# Mutations of a nanobody against a translational machinery protein from *Polyangium*

The target is a translational machinery protein from *Polyangium*, and the site presents a mixed chemical problem: a greasy strip of helix and strand residues, edged by acidic and basic side chains. A binder must fill the strip without burying unpaired charge. Every pose and outcome below was computed from modeled complexes; none was measured.

Target sequence: MNTRHAVVWLDHNEAHIFHLTPESYAGEVIKSPHAHTKLHRKAGPTASSGHAGEDQHYYHDVAEHLAGTEEILVVGPANAKIEFVRHLENHHHDLKSRVVAVETLDHPTDKEIAAHARTFFKREGTL

Starting nanobody (the first parent): EVQLVESGGGLVQAGGSLRLSCVASGIDSSIVAMAWYRQPPGNERDWVATIIFDLLLYADSVKGRFTVSRDNAKNTLYLQMNSLEPEDTATYYCWDLQEGIWGQGTLVTVSS

Folding the sequences together gives this model.
Amino acid sequence: MNTRHAVVWLDHNEAHIFHLTPESYAGEVIKSPHAHTKLHRKAGPTASSGHAGEDQHYYHDVAEHLAGTEEILVVGPANAKIEFVRHLENHHHDLKSRVVAVETLDHPTDKEIAAHARTFFKREGTL
Amino acid sequence: EVQLVESGGGLVQAGGSLRLSCVASGIDSSIVAMAWYRQPPGNERDWVATIIFDLLLYADSVKGRFTVSRDNAKNTLYLQMNSLEPEDTATYYCWDLQEGIWGQGTLVTVSS
Repeated sequence: MNTRHAVVWLDHNEAHIFHLTPESYAGEVIKSPHAHTKLHRKAGPTASSGHAGEDQHYYHDVAEHLAGTEEILVVGPANAKIEFVRHLENHHHDLKSRVVAVETLDHPTDKEIAAHARTFFKREGTL
Repeated sequence: EVQLVESGGGLVQAGGSLRLSCVASGIDSSIVAMAWYRQPPGNERDWVATIIFDLLLYADSVKGRFTVSRDNAKNTLYLQMNSLEPEDTATYYCWDLQEGIWGQGTLVTVSS
């Protein structure tokens, strides 16, 4: 389903992407390889920064699932959203130009993510 | 550890300009991901502008009137506000997206 608007909520472990329509949303989840390798990282305090190459593949997968979207809202609790923007800047200039905001959103439910995005896009659409 | 202090708010006539500053202290790295929010009286906090690396983003209500910038040497985020309207009256807050902290806010009042 192609839509004009999408939201991605992400941390270093997973991304939740919702393509918004007037009636509903279609959601997908993309898992980071780091979520399955925590044992090898020794549950280290810097787990979010330890695997640059794996992070690049994760962010690439997220970007691929946002391809064709006209306006993208990026949200998340911590630094993954910032790293994702850097990835787009370096590797996906076309998607970067479609990012319309980057906001902090701490561990919401899927319904809360979609509702937040609808409120955001309604405000931007009416202004 | 990390602290944000906003300044530059005040009373201004409609059509006027103000420049807000947000000084970050206690940061070991440069300010790379920062935002401005505002809270109109009796309302929720609304997003205004964001600067992440070279990406500058603005809410539609302020595009063409407001400019966000930063001075890394001073660890300072700026919001230049031009063509102010009474609807811009709010307490303005800076937000550090990396550290997840708010400043204390600076009040802007735009009189007609």

Residues are numbered sequentially along each chain. In the starting model, the binder's CDR2 carried most of the contact. Its Ile52, Phe53, Leu55 and Leu57 covered target residues from Ile82 to Val102, while its Asp54 sat near target Glu89, acid facing acid. Ala33 in CDR1 and Leu97 and Gln98 in CDR3 met target Ile82 and Val102. Framework Trp47 and Asp60 reached Phe120 and Glu124.

## Leu55Pro with Leu97Tyr

Checked in silico, Leu55Pro plus Leu97Tyr looked like a severe binder downgrade, and the parent was kept. In the parent, Leu55 (CDR2) lay against target Lys96 and Val99, and Leu97 (CDR3) against target Val102. The double mutant could not be placed reliably, so its new contacts are unknown. Proline's rigidity and tyrosine's bulk are both plausible causes, not separable here.

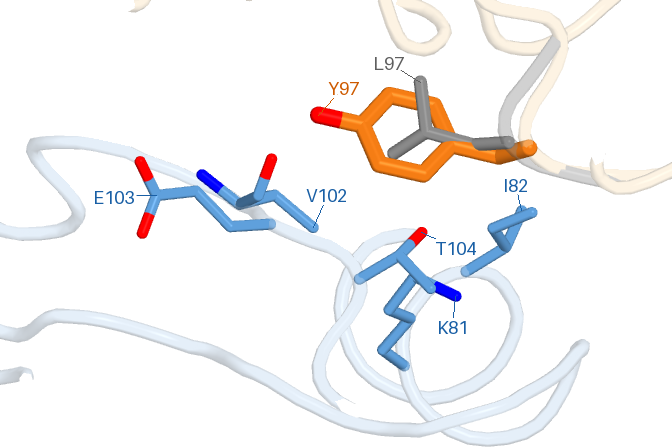
Close-up of Leu97Tyr laid onto the earlier design's pose, with the old side chain gray, the new one orange and target residues, including Ile82 and Val102, blue. In every panel, a dashed line is a polar contact in that particular model; the description keeps to bonds found in a majority of the models.

## Asp54Lys with Leu57Ile

For the mutant carrying Asp54Lys and Leu57Ile, predicted affinity showed a large loss, leaving the parent unchanged. Asp54 (CDR2) had faced target Glu89, and Leu57, at the far end of the same loop, had covered target Val99, Val100 and Ala101. Lysine should in principle attract Glu89, but the model gave no trustworthy placement for either new side chain. The contacts therefore cannot say which mutation did the harm.

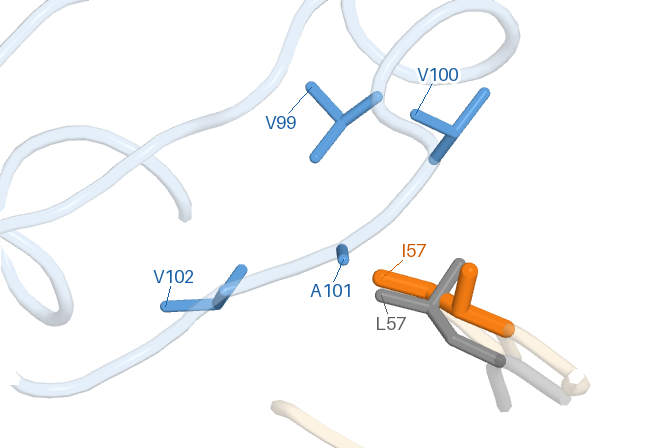
Close-up of Leu57Ile with target residues Val99, Val100, Ala101 and Val102.

## Asp54Tyr

With Asp54Tyr applied, contact with the target was predicted to weaken, and the parent stood. The mutation removed the repulsion between Asp54 and target Glu89, and the tyrosine ring rested against that same glutamate. A likely reason for the loss is that a large aromatic ring is a poor partner for a carboxylate. Removing the negative charge was evidently not enough by itself.

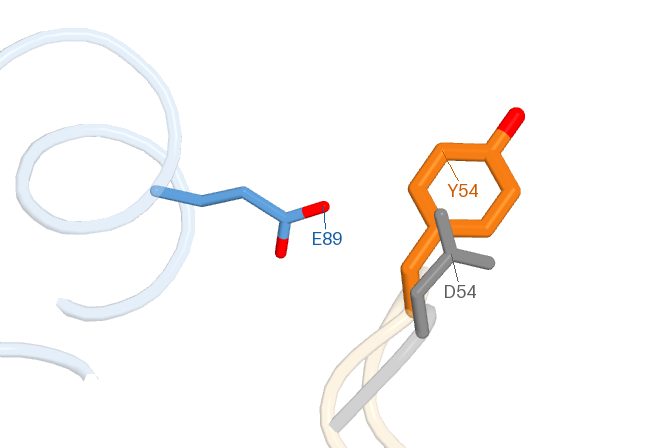
Close-up of Asp54Tyr beside target Glu89.

## Phe53Met with Leu97Met

Checked in silico, Phe53Met plus Leu97Met looked like a severe binder downgrade, so neither was carried forward. Phe53 (CDR2) had covered target Ile82 and Arg86, and Leu97 had met target Val102. Methionine is also hydrophobic, but more flexible, which may have cost the loops a defined fit. The modeled pose was too uncertain to show what replaced the old contacts, or to divide the blame.

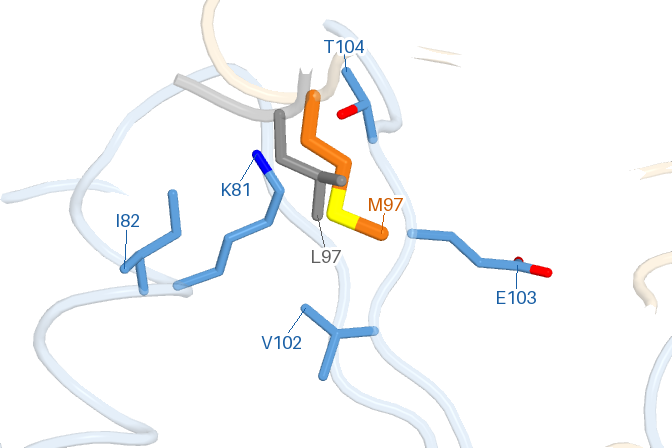
Close-up of Leu97Met with target residues including Ile82, Val102 and Thr104.

## Leu97Ile

For Leu97Ile, predicted affinity again showed a large loss, and the parent kept its leucine. This mutation stood alone, so the effect belongs to position 97. Leucine and isoleucine have the same size and similar greasiness; the difference is where the side chain branches. The inference is that the contact with target Val102 depends on shape as well as hydrophobicity, although the mutant's own pose was unreliable.

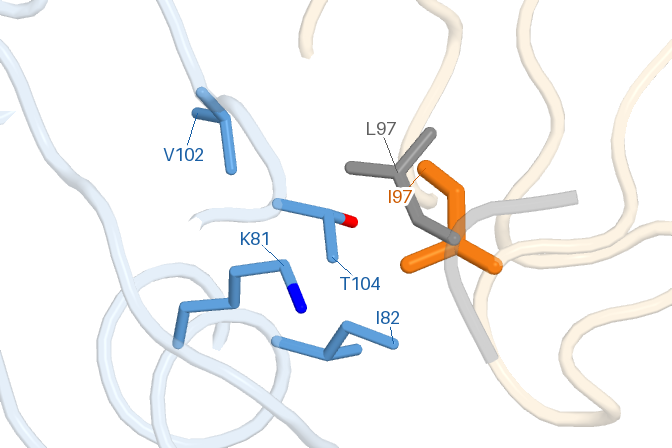
Close-up of Leu97Ile with target residues Lys81, Ile82, Val102 and Thr104.

## Ala33Leu

With Ala33Leu applied, contact with the target was predicted to weaken drastically, and the parent was retained. Ala33 (CDR1) touched target Ile82 with only a methyl group. Leucine is equally suited to a greasy neighbor but much larger, so crowding is the probable problem. No dependable pose emerged to confirm it.

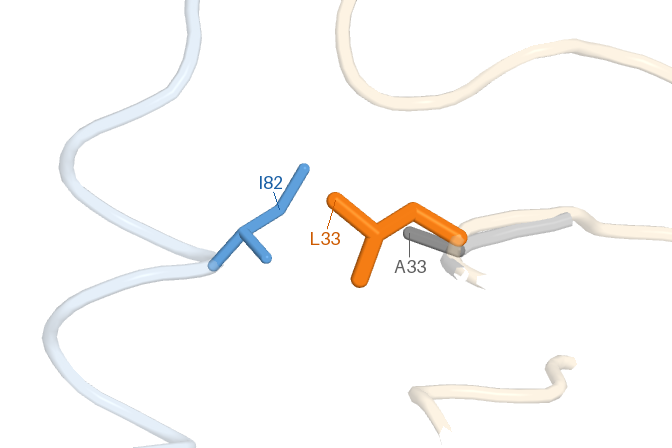
Close-up of Ala33Leu laid onto the earlier design's pose, with target Ile82.

## Leu55Phe with Leu57Trp

Checked in silico, Leu55Phe plus Leu57Trp looked like a severe binder downgrade, and the parent remained in place. Here the contacts were visible, and they looked richer. Phe55 lay against target Glu89 and Lys96; Trp57 spread over target Val85, Lys96, Val99 and Val100, and its side chain hydrogen-bonded to the backbone of Val99. Binder Tyr37 also gained a hydrogen bond to target Glu103, and Asp54 no longer crowded Glu89. These contacts do not explain the loss; strain from two bulky aromatics is only a possibility.

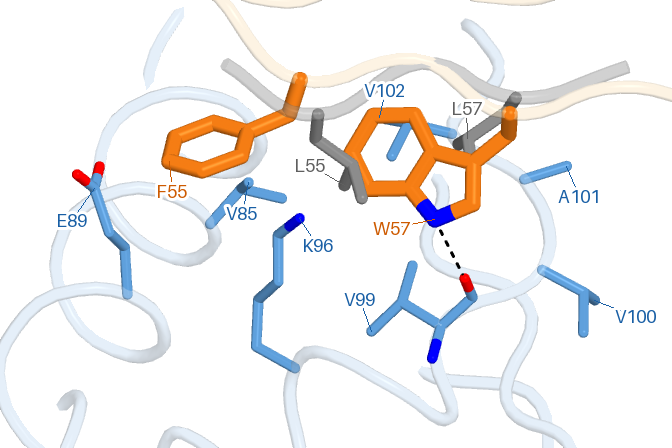
Close-up of Leu57Trp and Leu55Phe with target residues including Val85, Glu89, Lys96 and Val99.

## Asp54Ser with Glu99Arg

For the mutant carrying Asp54Ser and Glu99Arg, predicted affinity showed a gain, and both mutations entered the parent. Ser54 replaced the acid-acid clash with hydrogen bonds to target Glu89, from both its side chain and its backbone. Serine is small, neutral and polar, which plausibly suits a spot beside a carboxylate. Residue 99, in CDR3, had no steady target contact before or after, but its share of the gain was not tested separately.

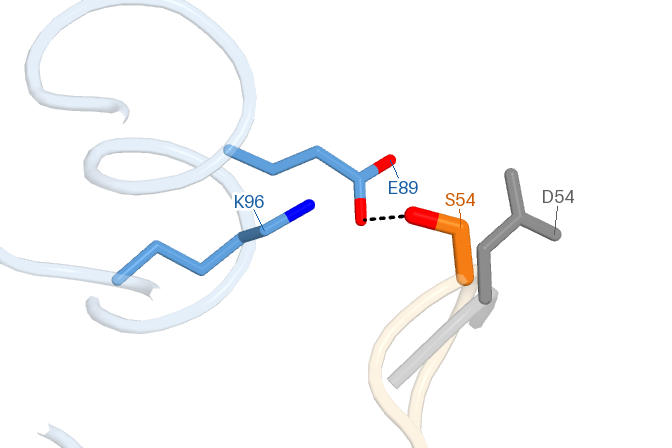
Close-up of Asp54Ser with target residues Glu89 and Lys96.

## Leu56Glu

With Leu56Glu applied, contact with the target was predicted to strengthen, and the new parent carried Glu56. Residue 56 lies in CDR2 between two contacting leucines, yet neither its old nor its new side chain steadily touched the target. The one gain seen was at neighboring Ile52, which now also reached target Ile82. How residue 56 brought this about is not clear from the contacts.

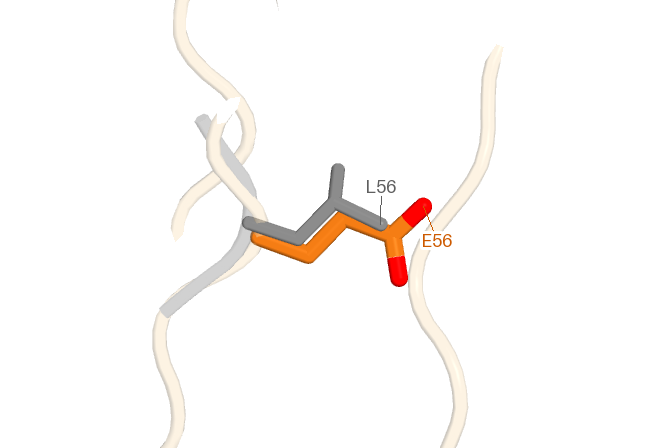
Close-up of Leu56Glu, with no target residue close enough to be drawn.

## Ala33Arg with Leu55Trp

Checked in silico, Ala33Arg plus Leu55Trp looked like a severe binder downgrade, and the parent was unchanged. Ala33 had touched target Ile82, and Leu55 had lain against target Lys96. The replacements were both much larger, and one put a charge next to a greasy residue. With no settled pose, the pair cannot be untangled from this mutant alone.

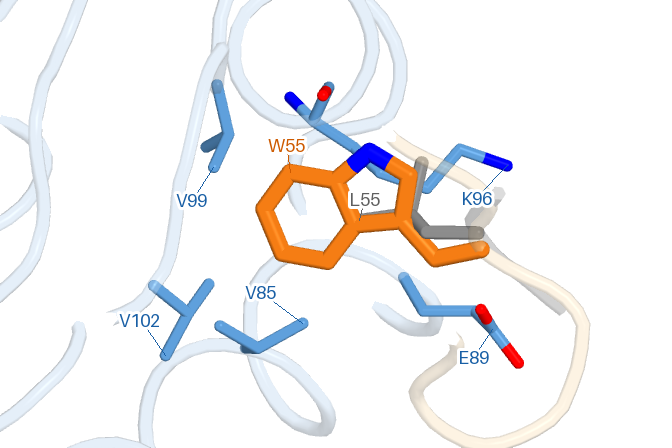
Close-up of Leu55Trp laid onto the earlier design's pose, with target residues including Val85, Glu89, Lys96 and Val99.

## Ile52Tyr with Leu55Gly

For the mutant carrying Ile52Tyr and Leu55Gly, predicted affinity showed a large loss, so the parent kept both original residues. Ile52 (CDR2) had nestled among target Ile82, Val85 and Val102, while Leu55 had covered part of Lys96. Tyrosine brings bulk and a polar hydroxyl to a greasy setting, and glycine offers no side chain at all. Either could have hurt, and the model found no convincing placement.

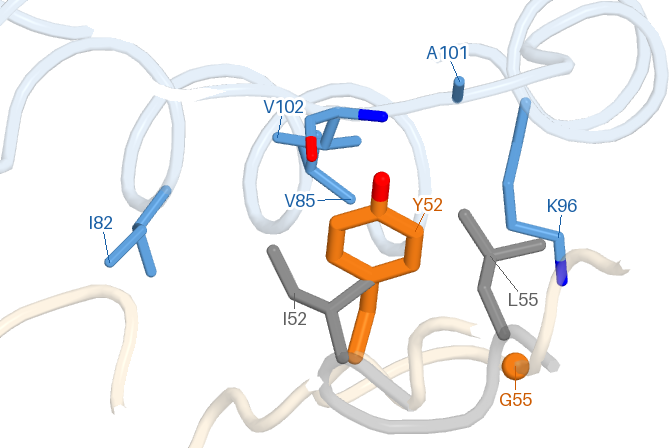
Close-up of Ile52Tyr and Leu55Gly laid onto the earlier design's pose, with target residues including Ile82, Val85, Lys96 and Val102.

## Ile31Leu with Gly100Arg

With Ile31Leu and Gly100Arg applied, contact with the target was predicted to strengthen, and both were carried forward. Gly100 (CDR3) had made no steady contact. Arg100 formed a salt bridge with target Asp106, and its side chain hydrogen-bonded to the backbone of target Pro77. Opposite charges offer a natural explanation for a gain. Residue 31, in CDR1, stayed out of steady contact, though its contribution was not isolated.

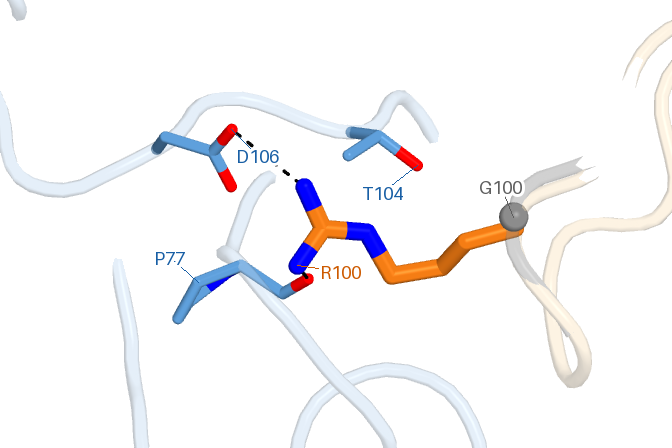
Close-up of Gly100Arg with target residues Pro77, Thr104 and Asp106.

## Phe53Ser

Checked in silico, Phe53Ser looked like a severe binder downgrade, and the parent kept its phenylalanine. Phe53 had covered target Ile82, Val85 and Arg86. Ser53 exchanged all of that for a hydrogen bond to target Glu89, and neighboring Ile52 lost its hold on Ile82. One small polar group probably could not repay the lost hydrophobic cover.

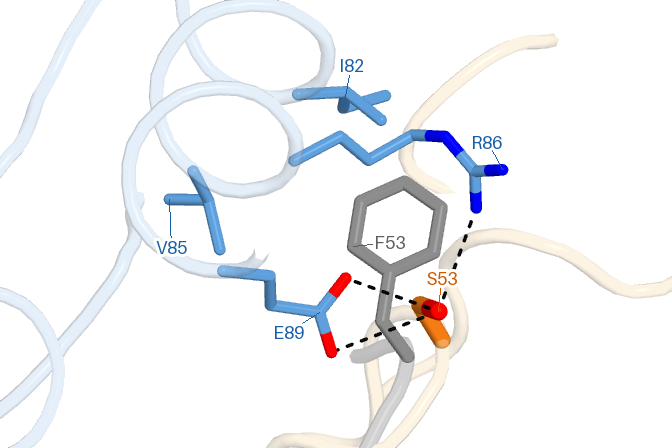
Close-up of Phe53Ser with target residues Ile82, Val85, Arg86 and Glu89.

## Ala33Arg

For Ala33Arg alone, predicted affinity showed a large loss, and alanine stayed in the parent. The mutation placed a long, charged side chain where a methyl group had met target Ile82. Size and charge both seem unsuited to that spot. The pose was again unreliable, but this single mutant shows that arginine at 33 is enough to produce a severe predicted loss, without any change at Leu55.

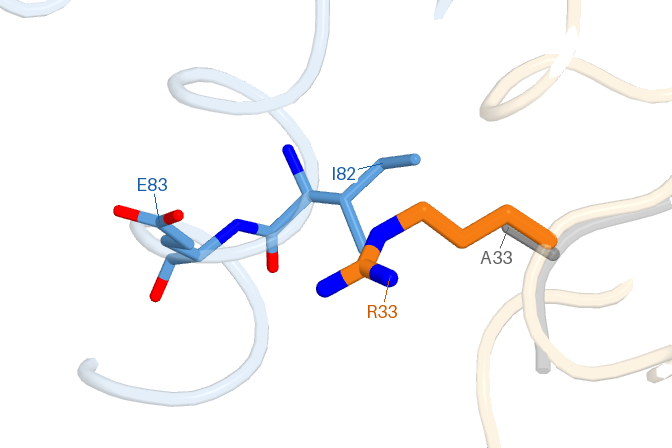
Close-up of Ala33Arg laid onto the earlier design's pose, with target residues Ile82 and Glu83.

## Leu97Phe with Gln98His

With Leu97Phe and Gln98His applied, contact with the target was predicted to weaken drastically, and the parent was preserved. Leu97 had met target Val102, and Gln98, beside it in CDR3, had lain against target Ile82. Both replacements introduced rings, and phenylalanine's extra bulk may not fit at 97. No firm pose was available, and the effect of histidine cannot be separated.

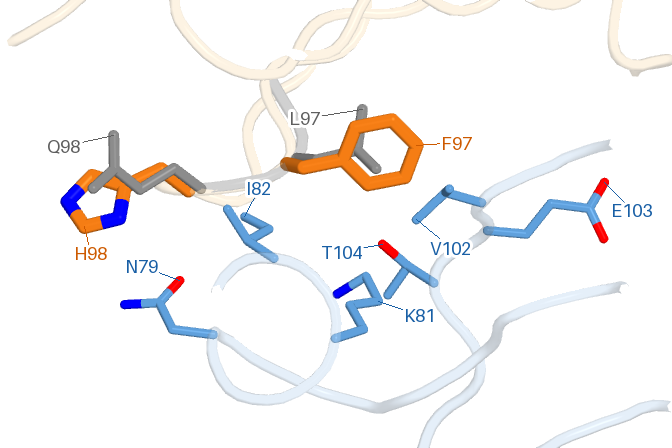
Close-up of Gln98His and Leu97Phe laid onto the earlier design's pose, with target residues including Asn79, Ile82 and Val102.

## Ser54Gln with Leu57Thr

Checked in silico, Ser54Gln plus Leu57Thr looked like a binder downgrade, and the parent stood. In that parent, the side chain of Ser54 hydrogen-bonded to target Glu89 and Lys96. Gln54 kept the backbone hydrogen bond to Glu89 but lost those side-chain bonds. Thr57 still touched target Val100 and Ala101 but gave up Val99. Leu55 gained Val85, while Ile52 lost Ile82 and Phe53 lost Val85. Weaker polar pairing and thinner greasy cover both fit the result.

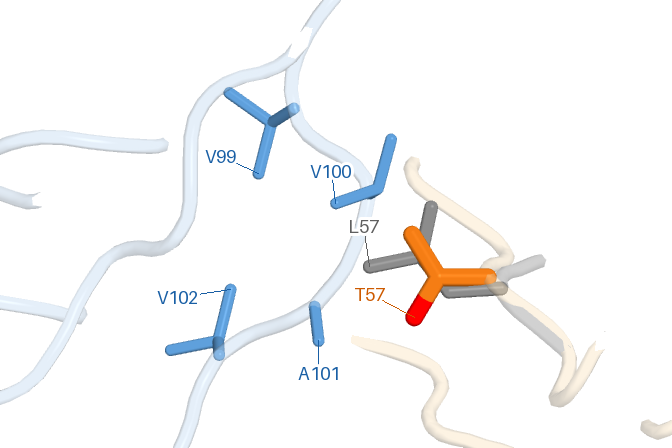
Close-up of Leu57Thr with target residues Val99, Val100, Ala101 and Val102.

## The best design overall

The best design was the parent carrying Ile31Leu, Asp54Ser, Leu56Glu, Glu99Arg and Gly100Arg. Its predicted improvement over the starting nanobody was large, and its modeled interface was confident.

Final sequence: EVQLVESGGGLVQAGGSLRLSCVASGIDSSLVAMAWYRQPPGNERDWVATIIFSLELYADSVKGRFTVSRDNAKNTLYLQMNSLEPEDTATYYCWDLQRRIWGQGTLVTVSS

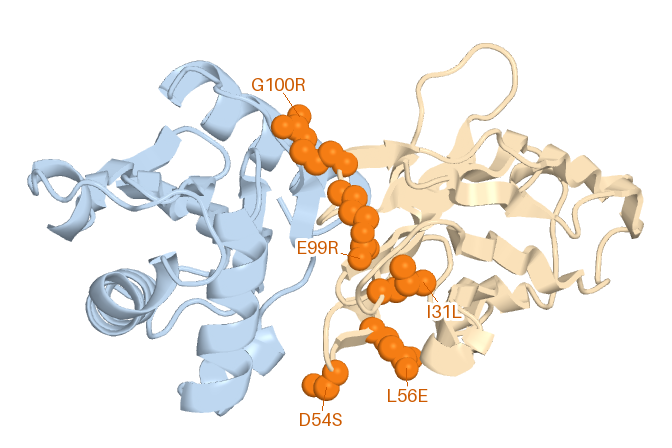
The whole final complex, with the target pale blue, the binder pale orange and the side chains that differ from the start shown as orange spheres.

## What this target wants from a binder

The predictions favor a hydrophobic CDR2 core. Phe53 has the clearest support, since serine there was costly by itself. Ile52, Leu55 and Leu57 also belong to this core, but their replacements were tested only in combination, so their individual needs remain less certain.

Two positions appear to demand a close fit. Position 33 favors alanine against target Ile82; leucine and arginine each failed alone in the predictions. Position 97 favors leucine against Val102; even isoleucine was predicted to be much worse.

Beside target Glu89, position 54 favors a small, neutral, hydrogen-bonding residue such as serine. An acid there faces like charge, and tyrosine was predicted to be worse still. At position 100, arginine is a promising partner for Asp106, though it arrived together with Ile31Leu. Above all, the predictions advise against adding bulk to the tight contacts or trading the greasy cover for a lone polar bond.